# Reshaping an antibody against a DUF960 protein

The target was a DUF960 domain-containing protein from Propionispira arboris, possibly a single domain of it.

Target sequence: MFTNKRYITCGISSAIPEELQLALWSMIDNFRASTDIEVDYLQIFSLSNQKGKQKIIHRQEEPVYYNEIVVAFIWNPVENAKIFVVDDGEHSTMMLAEEY

Its site was largely acidic. One loop carried D36, E38, D40 and Y41, another ran from E61 through E62 and P63 to V64, and neighbouring strands supplied R59, Y66 and E68.

We began with an antibody Fv, numbered sequentially along each chain: VH: DVQLQESGPSLVKPSQTLSLTCSVTGDTKHLREISWIRKFPGNRLEYMGYVTYLGNTNYNPSLKSRISITRDTSKNQYYLDLNSVTTEDTATYYCANQAFGYWGQGTLVTVSA VL: DIVLTQSPATLSVTPGNSVSLSCRASQSVRLVLHWYQQKSHESPRLLIKFADELFSGIPSRFSGSGSGTDFTLSINSVETEDFGMYFCQQLYSSPYTFGGGTKLEIK

Backbone model:
């Protein structure tokens, strides 16, 4: 899962800064490397502002996985965004939840 | 939609193996995990374990020496084996997909001599 | 194992009133707590995922809140169909333990 070619939608390109996109991909790569939990095709991210810092919640529903980080190097935190990253067997695509 | 249904014996003798089947029907292509959960007399729920569509398992450590959860991909069936049962294993047994909120109706298994 | 303590054990309410049910974890489960309803002779029904996300098809009078160790299920204007058992479950750390339940009954 998530070892194939990686794409973003136009919605991600316009709404999500590149450094944040890279952080989301890195969280998936860290999850894959830490391997007690099987990686599924759908990864879910929730972005929020915690006291001026970017909070990122990363989760999976089957089997359940949850991780959160707070990132200080992002100057303008993205608020109230939900992002899906989907592996369809050929490509991995990052998209806004409303694009899914 | 999806239906889950438990089947197996309702009475098992102590020291034997309790074997149950979860049959899954309907639009099953998106189901990635089946869990087994049991309810004791007195309304206490216990997570027993799960198996994923790739065959990976997670077991409650309290059961790990006695439990096996397996699947048959061709039949859409999932199996629970619990070895060396005692009367303390008397419970209603459920199979479930927790992500989509699908639960079987449950099957009561009594362990008695 | 993470212990989930639900209180009260029994809650009596007149239909139309609002109630709150408590679930407390022995250590942080972050947001990874689900709520279920179970009526007599029925299977558990998923209500809330991840502390506050209302599951599809569940009436909006149900809501969840909390994080870490303290969680609340709220039912605004209880209806007669809401009476039954309520359970919390943490899915943060295996084994994925359940609370002991709260019985919601008519006053």
């Amino acid at each position: 899962m998530f070892t194939n070619k990686r794409y973003i939608t136009c919605g991600i390109s316009s709404a999500i800064p590149e450094e944040l996109q890279l952080a989301l991909w890195s969280m998936i790569d860290n999850f894959r490397a830490s391997t007690d939990i099987e990686v599924d095709y759908l990864q879910i991210f929730s972005l929020s502002n915690q006291k001026g810092k970017q909070k990122i919640i990363h989760r999976q529903e089957e089997p359940v996985y949850y991780n959160e980080i707070v990132v200080a190097f992002i100057w303008n935190p993205v608020e109230n965004a939900k992002i899906f990253v989907v592996d369809d067997g050929e490509h991995s695509t990052m998209m806004l939840a409303e694009e899914y | 939609d999806v239906q889950l249904q438990e089947s197996g014996p309702s009475l098992v003798k102590p020291s034997q193996t309790l074997s149950l089947t979860c049959s899954v029907t309907g639009d099953t292509k998106h189901l990635r995990e089946i869990s087994w959960i049991r309810k004791f007399p007195g309304n206490r729920l216990e997570y027993m374990g799960y198996v994923t569509y790739l065959g990976n398992t997670n077991y409650n450590p309290s059961l790990k020496s006695r439990i096996s959860i397996t699947r048959d991909t061709s039949k859409n069936q999932y199996y629970l084996d619990l070895n060396s049962v005692t009367t303390e294993d008397t419970a209603t047994y459920y199979c479930a997909n927790q992500a989509f909120g699908y639960w079987g109706q449950g099957t009561l298994v009594t362990v008695s001599a | 194992d993470i212990v989930l303590t639900q209180s009260p054990a029994t809650l009596s309410v007149t239909p139309g009133n609002s109630v709150s049910l408590s679930c407390r974890a022995s250590q942080s489960v972050r947001l990874v707590l689900h709520w279920y309803q179970q009526k007599s002779h029925e299977s558990p029904r998923l209500l809330i995922k991840f502390a506050d996300e209302l599951f599809s098809g569940i009436p909006s009078r149900f809501s969840g809140s909390g994080s870490g160790t303290d969680f609340t299920l709220s039912i605004n204007s209880v209806e007669t169909e809401d009476f039954g058992m309520y359970f919390c479950q943490q899915l943060y750390s295996s084994p994925y333990t359940f609370g002991g339940g709260t019985k919601l009954e008519i006053k």

Its heavy chain met both loops, while its light chain faced the strands, E61 and V64. I will label antibody residues heavy or light, and call the best design so far the template. Every structure and binding effect here was computed, not measured.

## 1. Heavy A99S, light L31K

Our first step, heavy A99S with light L31K, was predicted to weaken binding severely. Heavy A99 had rested against target E61 and E62, and light L31 against target Y66. Both nonpolar side chains became polar, perhaps a poor fit there, but the variant could not be placed reliably. We kept the starting design.

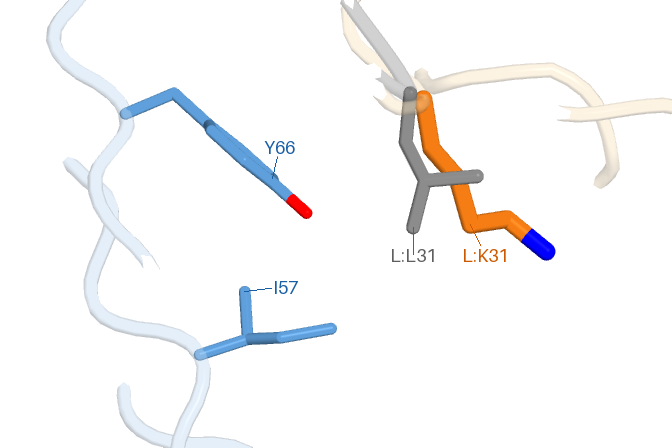
Light L31K near target I57 and Y66, overlaid on the earlier pose, with the old side chain gray, the new orange and the target blue. Dashes in these pictures mark polar contacts in a single prediction; the text counts only contacts that most of the models share.

## 2. Heavy Y50W/Y53L/L54I, light R30Q

Heavy Y50W/Y53L/L54I with light R30Q was expected to be a much weaker binder. Glutamine could not reproduce the salt bridge from light R30 to target E68, and the heavy changes reshaped the surface meeting target P63 and E38. With no dependable pose, the cause stayed open.

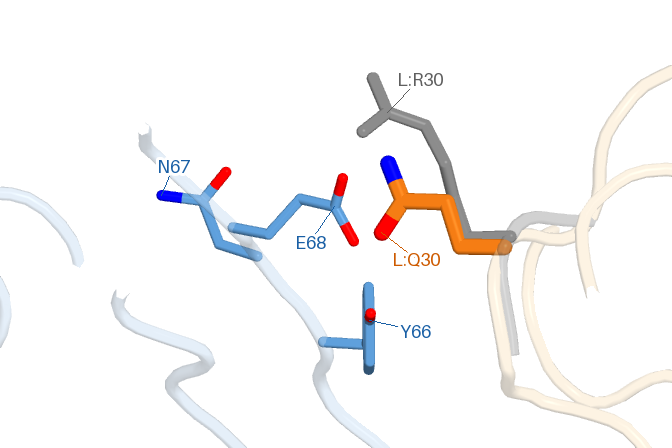
Light R30Q near target Y66 and E68, overlaid on the earlier pose.

## 3. Heavy R32K/A99S

Heavy R32K/A99S was predicted to impair binding greatly. Heavy R32 had bridged to target D40 while touching Y41 and E62. Lysine kept the charge but lacked arginine's broad, flat tip. The serine was equally suspect, and no trustworthy complex emerged.

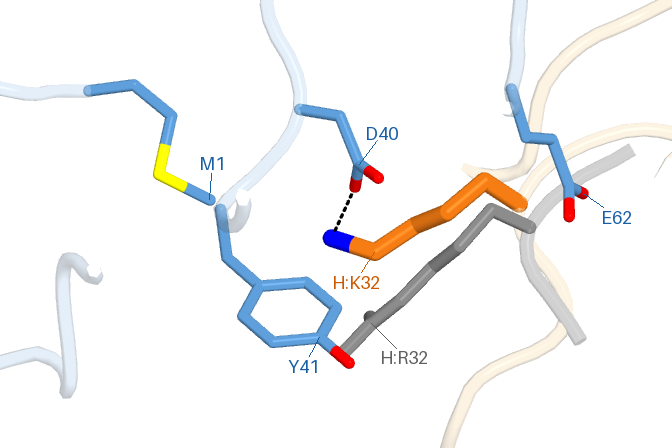
Heavy R32K with target D40, Y41 and E62.

## 4. Heavy R32N/L54E, light V32I/E53K

With heavy R32N/L54E and light V32I/E53K, we expected a far weaker binder. The pose was uncertain, but the charges looked unfavourable. Heavy N32 could not form a salt bridge to target D40, heavy E54 put an acid where leucine had met target E38, and light K53 reversed the charge that had paired with target R59.

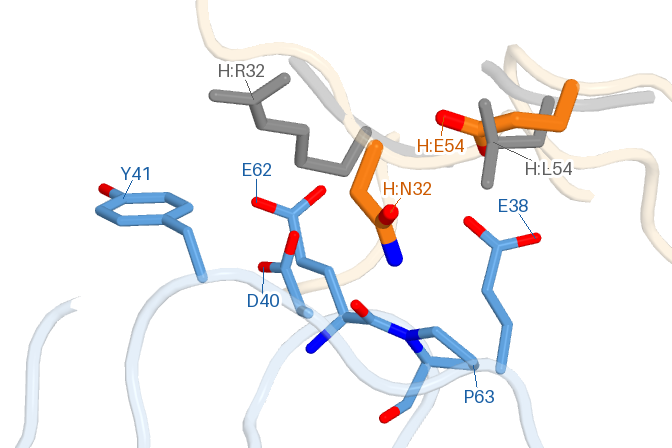
Heavy R32N/L54E near target E38, D40 and E62, overlaid on the earlier pose.

## 5. Heavy Y53R/N56K

Heavy Y53R/N56K was predicted to leave binding about the same. Heavy R53 found no stable partner, and heavy K56 merely leaned on target E38, where asparagine had made a hydrogen bond. Adding positive charge near an acidic loop was apparently not enough, and the template stood.

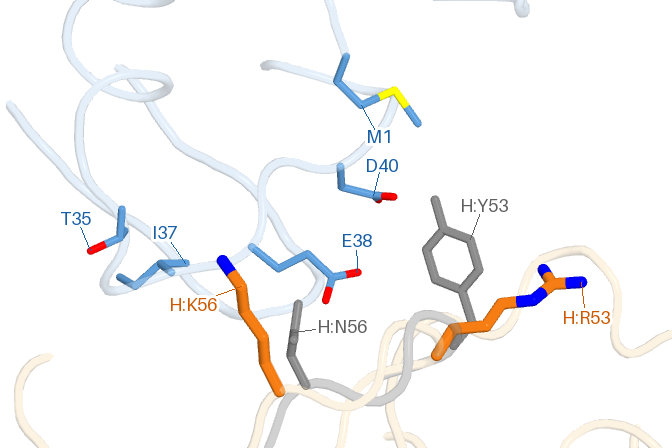
Heavy Y53R/N56K with target T35, E38 and D40.

## 6. Heavy Y50L, light R30L

Two leucines, heavy Y50L and light R30L, were predicted to weaken binding sharply. They removed the ring lying against target P63 and the charge paired with target E68. Either loss could have mattered, since the variant had no reliable placement.

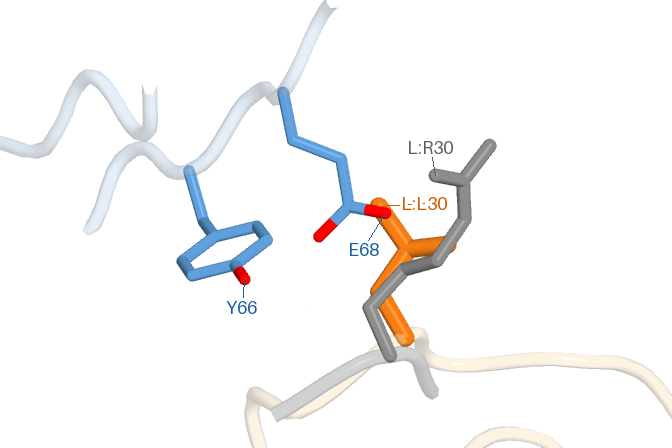
Light R30L with target Y66 and E68.

## 7. Heavy E33N/Y53R/N56K, light S93G

Heavy E33N/Y53R/N56K with light S93G was predicted to improve binding. This time heavy R53 formed a salt bridge with target E38, and heavy K56 hydrogen-bonded to the backbone of target T35. Heavy N33 lay against target E62 and P63, while light G93 made no steady contact.

Compare step 5: the two basic residues apparently needed heavy E33N, light S93G or both alongside them. All four changes entered the template.

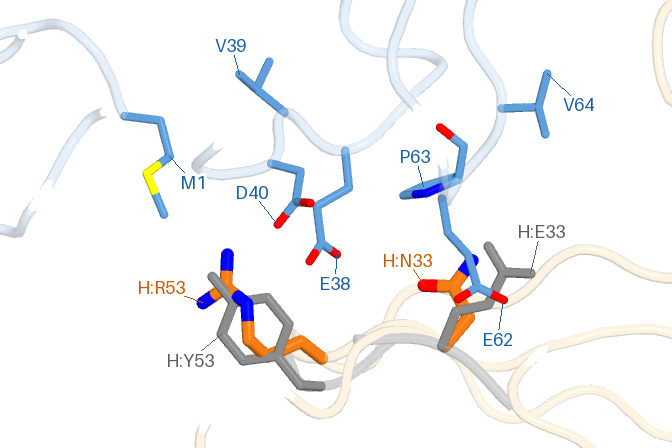
Heavy E33N/Y53R with target E38, D40, E62 and P63.

## 8. Heavy G55R, light V32T/L91E/Y96T

Heavy G55R with light V32T/L91E/Y96T was expected to be a much weaker binder and gave no credible pose. Light V32 and L91 had offered nonpolar surfaces to target Y66 and V64. A hydroxyl and an acid plausibly suited those partners less well, so the template stayed.

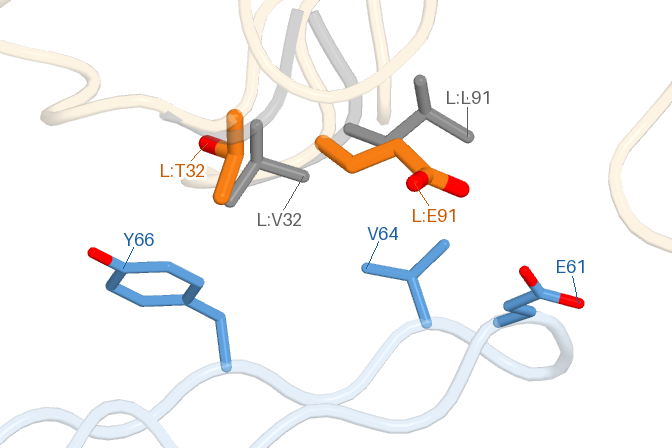
Light V32T/L91E near target E61, V64 and Y66, overlaid on the earlier pose.

## 9. Heavy R32K/A99S

On the updated template, heavy R32K/A99S was predicted to weaken binding. Heavy K32 kept the salt bridge to target D40 but touched E38 instead of E62, and heavy S99 still met target E62. Meanwhile heavy T52 and L54 lost contacts with target E38, which may explain the decline.

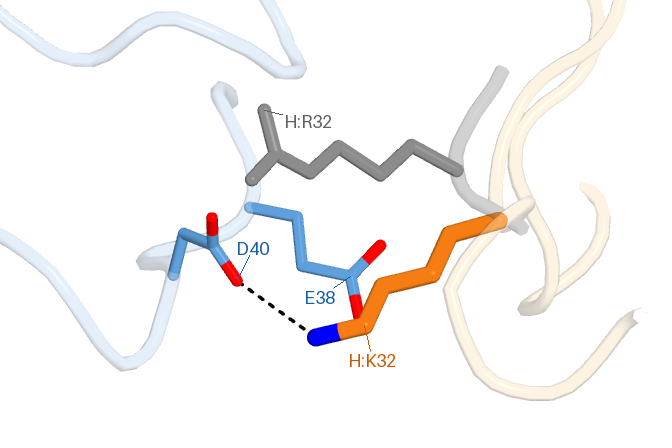
Heavy R32K with target E38 and D40, the old binder overlaid on the new pose.

## 10. Heavy Y50R/L54F, light L31H/Y96G

Heavy Y50R/L54F with light L31H/Y96G was predicted to impair binding severely. The replaced residues had touched target P63, E38, Y66 and, faintly, V64. So much of the interface changed that, without a dependable pose, no single cause stood out.

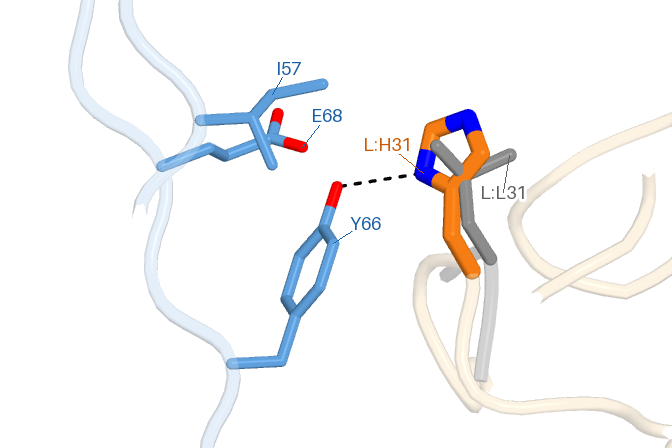
Light L31H with target I57, Y66 and E68.

## 11. Heavy R32G, light F50W

Heavy R32G with light F50W was predicted to strengthen binding. Glycine gave up the salt bridge to target D40, but heavy G32 and N33 both made backbone hydrogen bonds with target E62. Perhaps shedding the side chain let the loop settle there.

Light W50 kept phenylalanine's contacts with target R59 and E61 and added a hydrogen bond to E61, something an indole can donate and a phenyl ring cannot. Both changes joined the template, their contributions unseparated.

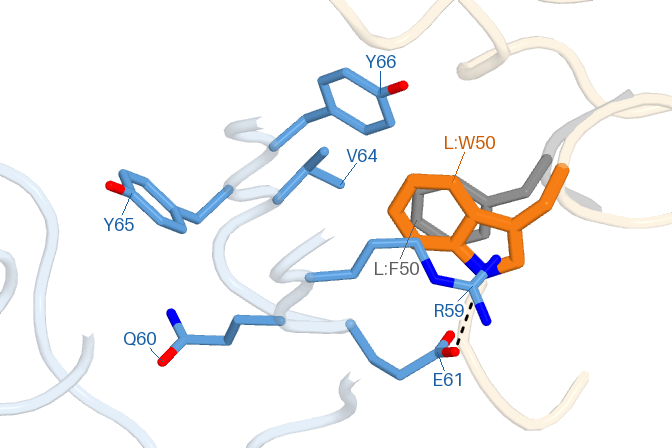
Light F50W with target R59, E61 and Y66.

## 12. Heavy A99S, light L31K

Tried on this template, heavy A99S with light L31K was expected to be a far weaker binder. As in step 1, polar groups replaced nonpolar ones beside target E62 and Y66, and the complex could not be modelled with confidence.

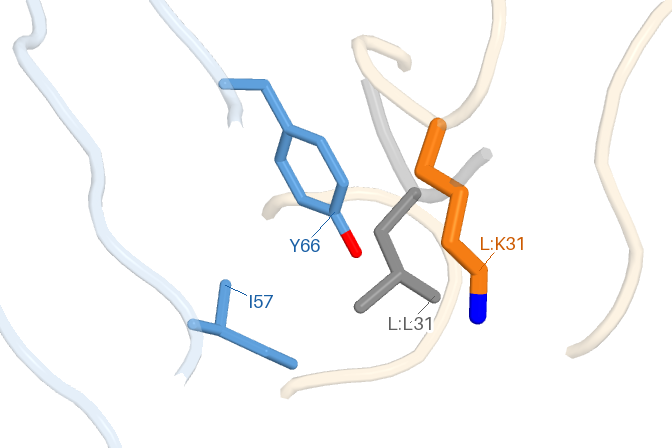
Light L31K with target I57 and Y66.

## 13. Light L31K/W50F

Light L31K/W50F was predicted to weaken binding greatly. Light K31 still reached target Y66, but neighbouring light R30 lost its salt bridge to target E68. Light F50 lost the hydrogen bond to target E61 and lay against R59, V64 and Y66. The lysine had now accompanied large predicted losses with and without heavy A99S, though never alone.

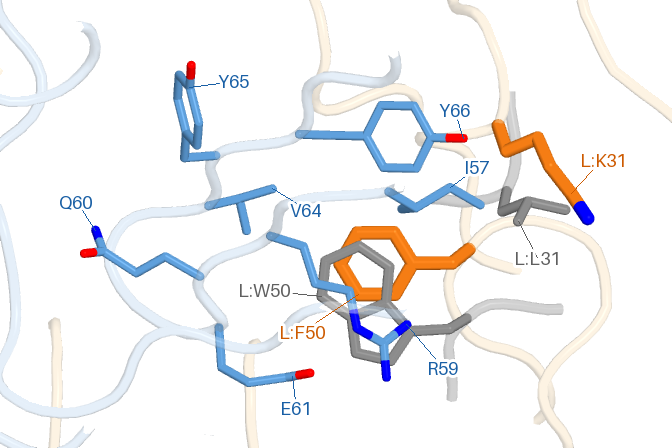
Light L31K/W50F with target R59, E61 and Y66.

## 14. Heavy Y50R/R53H

For heavy Y50R/R53H, we again expected a much weaker binder. The pose shifted, and heavy R50 only grazed target E62 and P63. Heavy R53 had by now paired with target D40, a salt bridge that the shorter, mostly neutral histidine did not keep. The backbone bonds from heavy G32 and N33 to target E62 also went, and new hydrogen bonds apparently did not compensate.

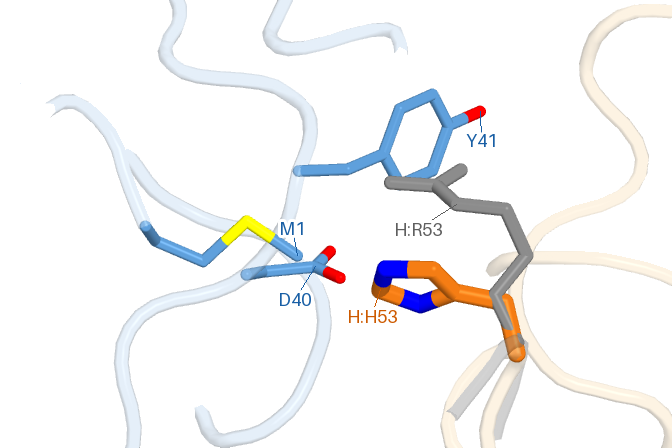
Heavy R53H with target M1, D40 and Y41, the old binder overlaid on the new pose.

## 15. Heavy G32R/L54K, light L31E/W50F

Heavy G32R/L54K with light L31E/W50F was predicted to impair binding. Heavy R32 regained target D40, but heavy R53 lost it, suggesting that the arginines competed. The backbone bonds from heavy 32 and 33 to target E62 vanished. Light E31 only brushed target Y66, and light F50 offered target E61 no hydrogen bond. We kept the template.

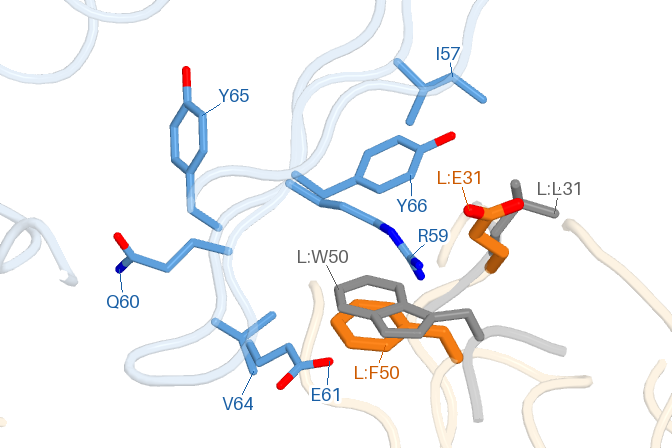
Light L31E/W50F with target I57, R59, E61 and Y66.

## 16. Heavy N33E/F100L

Heavy N33E/F100L was expected to be a stronger binder. The restored heavy E33 kept asparagine's backbone bond and contact with target E62. Heavy L100, like the phenylalanine, hardly met the target, while heavy T52 regained contact with target P63. These small differences did not clearly explain the gain. Both changes were carried forward.

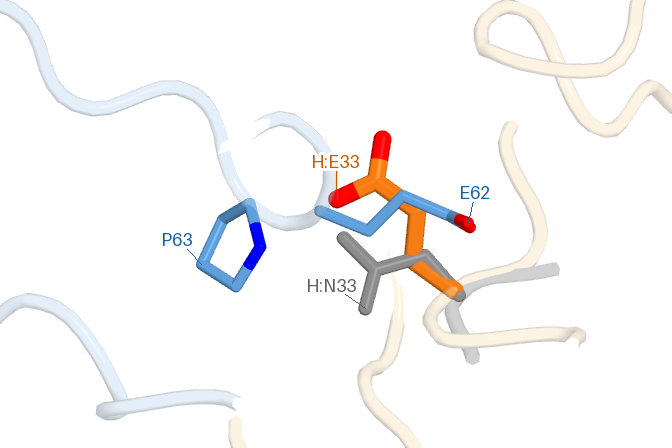
Heavy N33E with target E62 and P63.

## 17. Heavy G32E, light K49Y/E53A/Y96N

Heavy G32E with light K49Y/E53A/Y96N was predicted to weaken binding drastically. No reliable pose emerged, but the changes put an acid near target E62 and removed the charges with which light K49 and E53 had bound target E61 and R59. Electrostatics was a plausible cause.

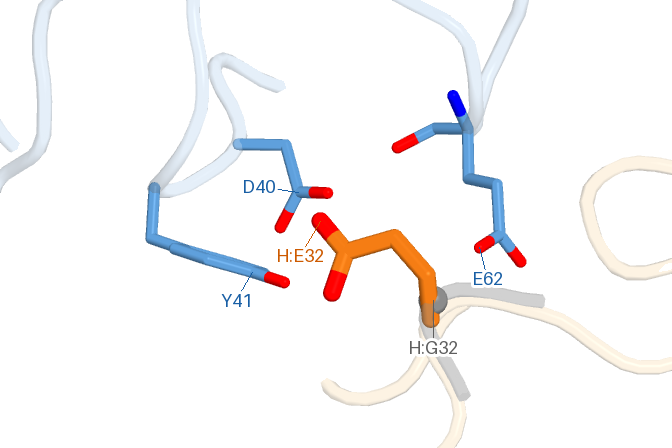
Heavy G32E near target D40, Y41 and E62, overlaid on the earlier pose.

## 18. Heavy E33K/K56F

Heavy E33K/K56F was predicted to impair binding greatly. Heavy K33 touched target E62, yet despite their opposite charges no salt bridge formed, and the backbone bonds from heavy 32 and 33 disappeared. Heavy F56 lay against target E38, losing lysine's hydrogen bond to the backbone of target D36. Those lost bonds may have outweighed any added attraction.

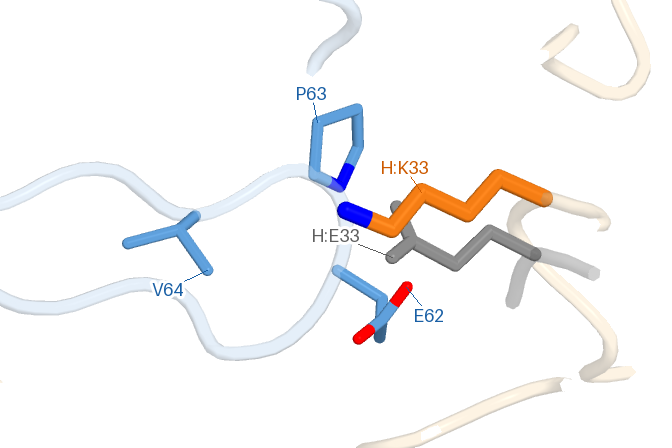
Heavy E33K with target E62, P63 and V64.

## What this target wanted

The best design came from step 16: VH: DVQLQESGPSLVKPSQTLSLTCSVTGDTKHLGEISWIRKFPGNRLEYMGYVTRLGKTNYNPSLKSRISITRDTSKNQYYLDLNSVTTEDTATYYCANQALGYWGQGTLVTVSA VL: DIVLTQSPATLSVTPGNSVSLSCRASQSVRLVLHWYQQKSHESPRLLIKWADELFSGIPSRFSGSGSGTDFTLSINSVETEDFGMYFCQQLYGSPYTFGGGTKLEIK

It differed from the start by heavy R32G/Y53R/N56K/F100L and light F50W/S93G. It was expected to be a far stronger binder, although its modelled interface was only moderately confident.

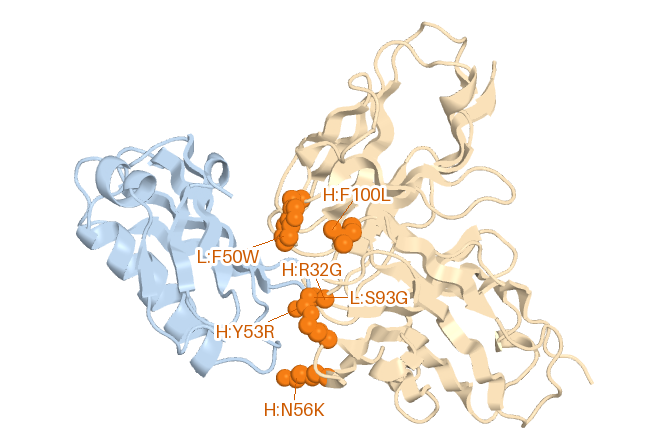
The final complex, with the target pale blue, the binder pale orange and side chains differing from the start as orange spheres.

Because changes always came in groups, these lessons are inferences. Around target E62, the predictions favored backbone hydrogen bonds from heavy G32 and E33, supported by heavy N97 and a small heavy A99. Along the other acidic loop, they favored heavy R53 paired with target D40, heavy T52 and L54 at E38, and heavy K56 at the D36 backbone.

They also favored rings at heavy Y50, against target P63, and light W50, against target R59 and E61. Nonpolar light L31 and V32 covered target Y66, and light L91 met target V64. Salt bridges joined light R30, K49 and E53 to target E68, E61 and R59, respectively.

The predictions argued against polar residues at light 31, serine at heavy 99, replacing heavy Y50 and breaking those light-chain salt bridges. Even on this acidic site, positive charge was not favored everywhere: the better designs gave it a definite partner and preserved the backbone bonds to target E62.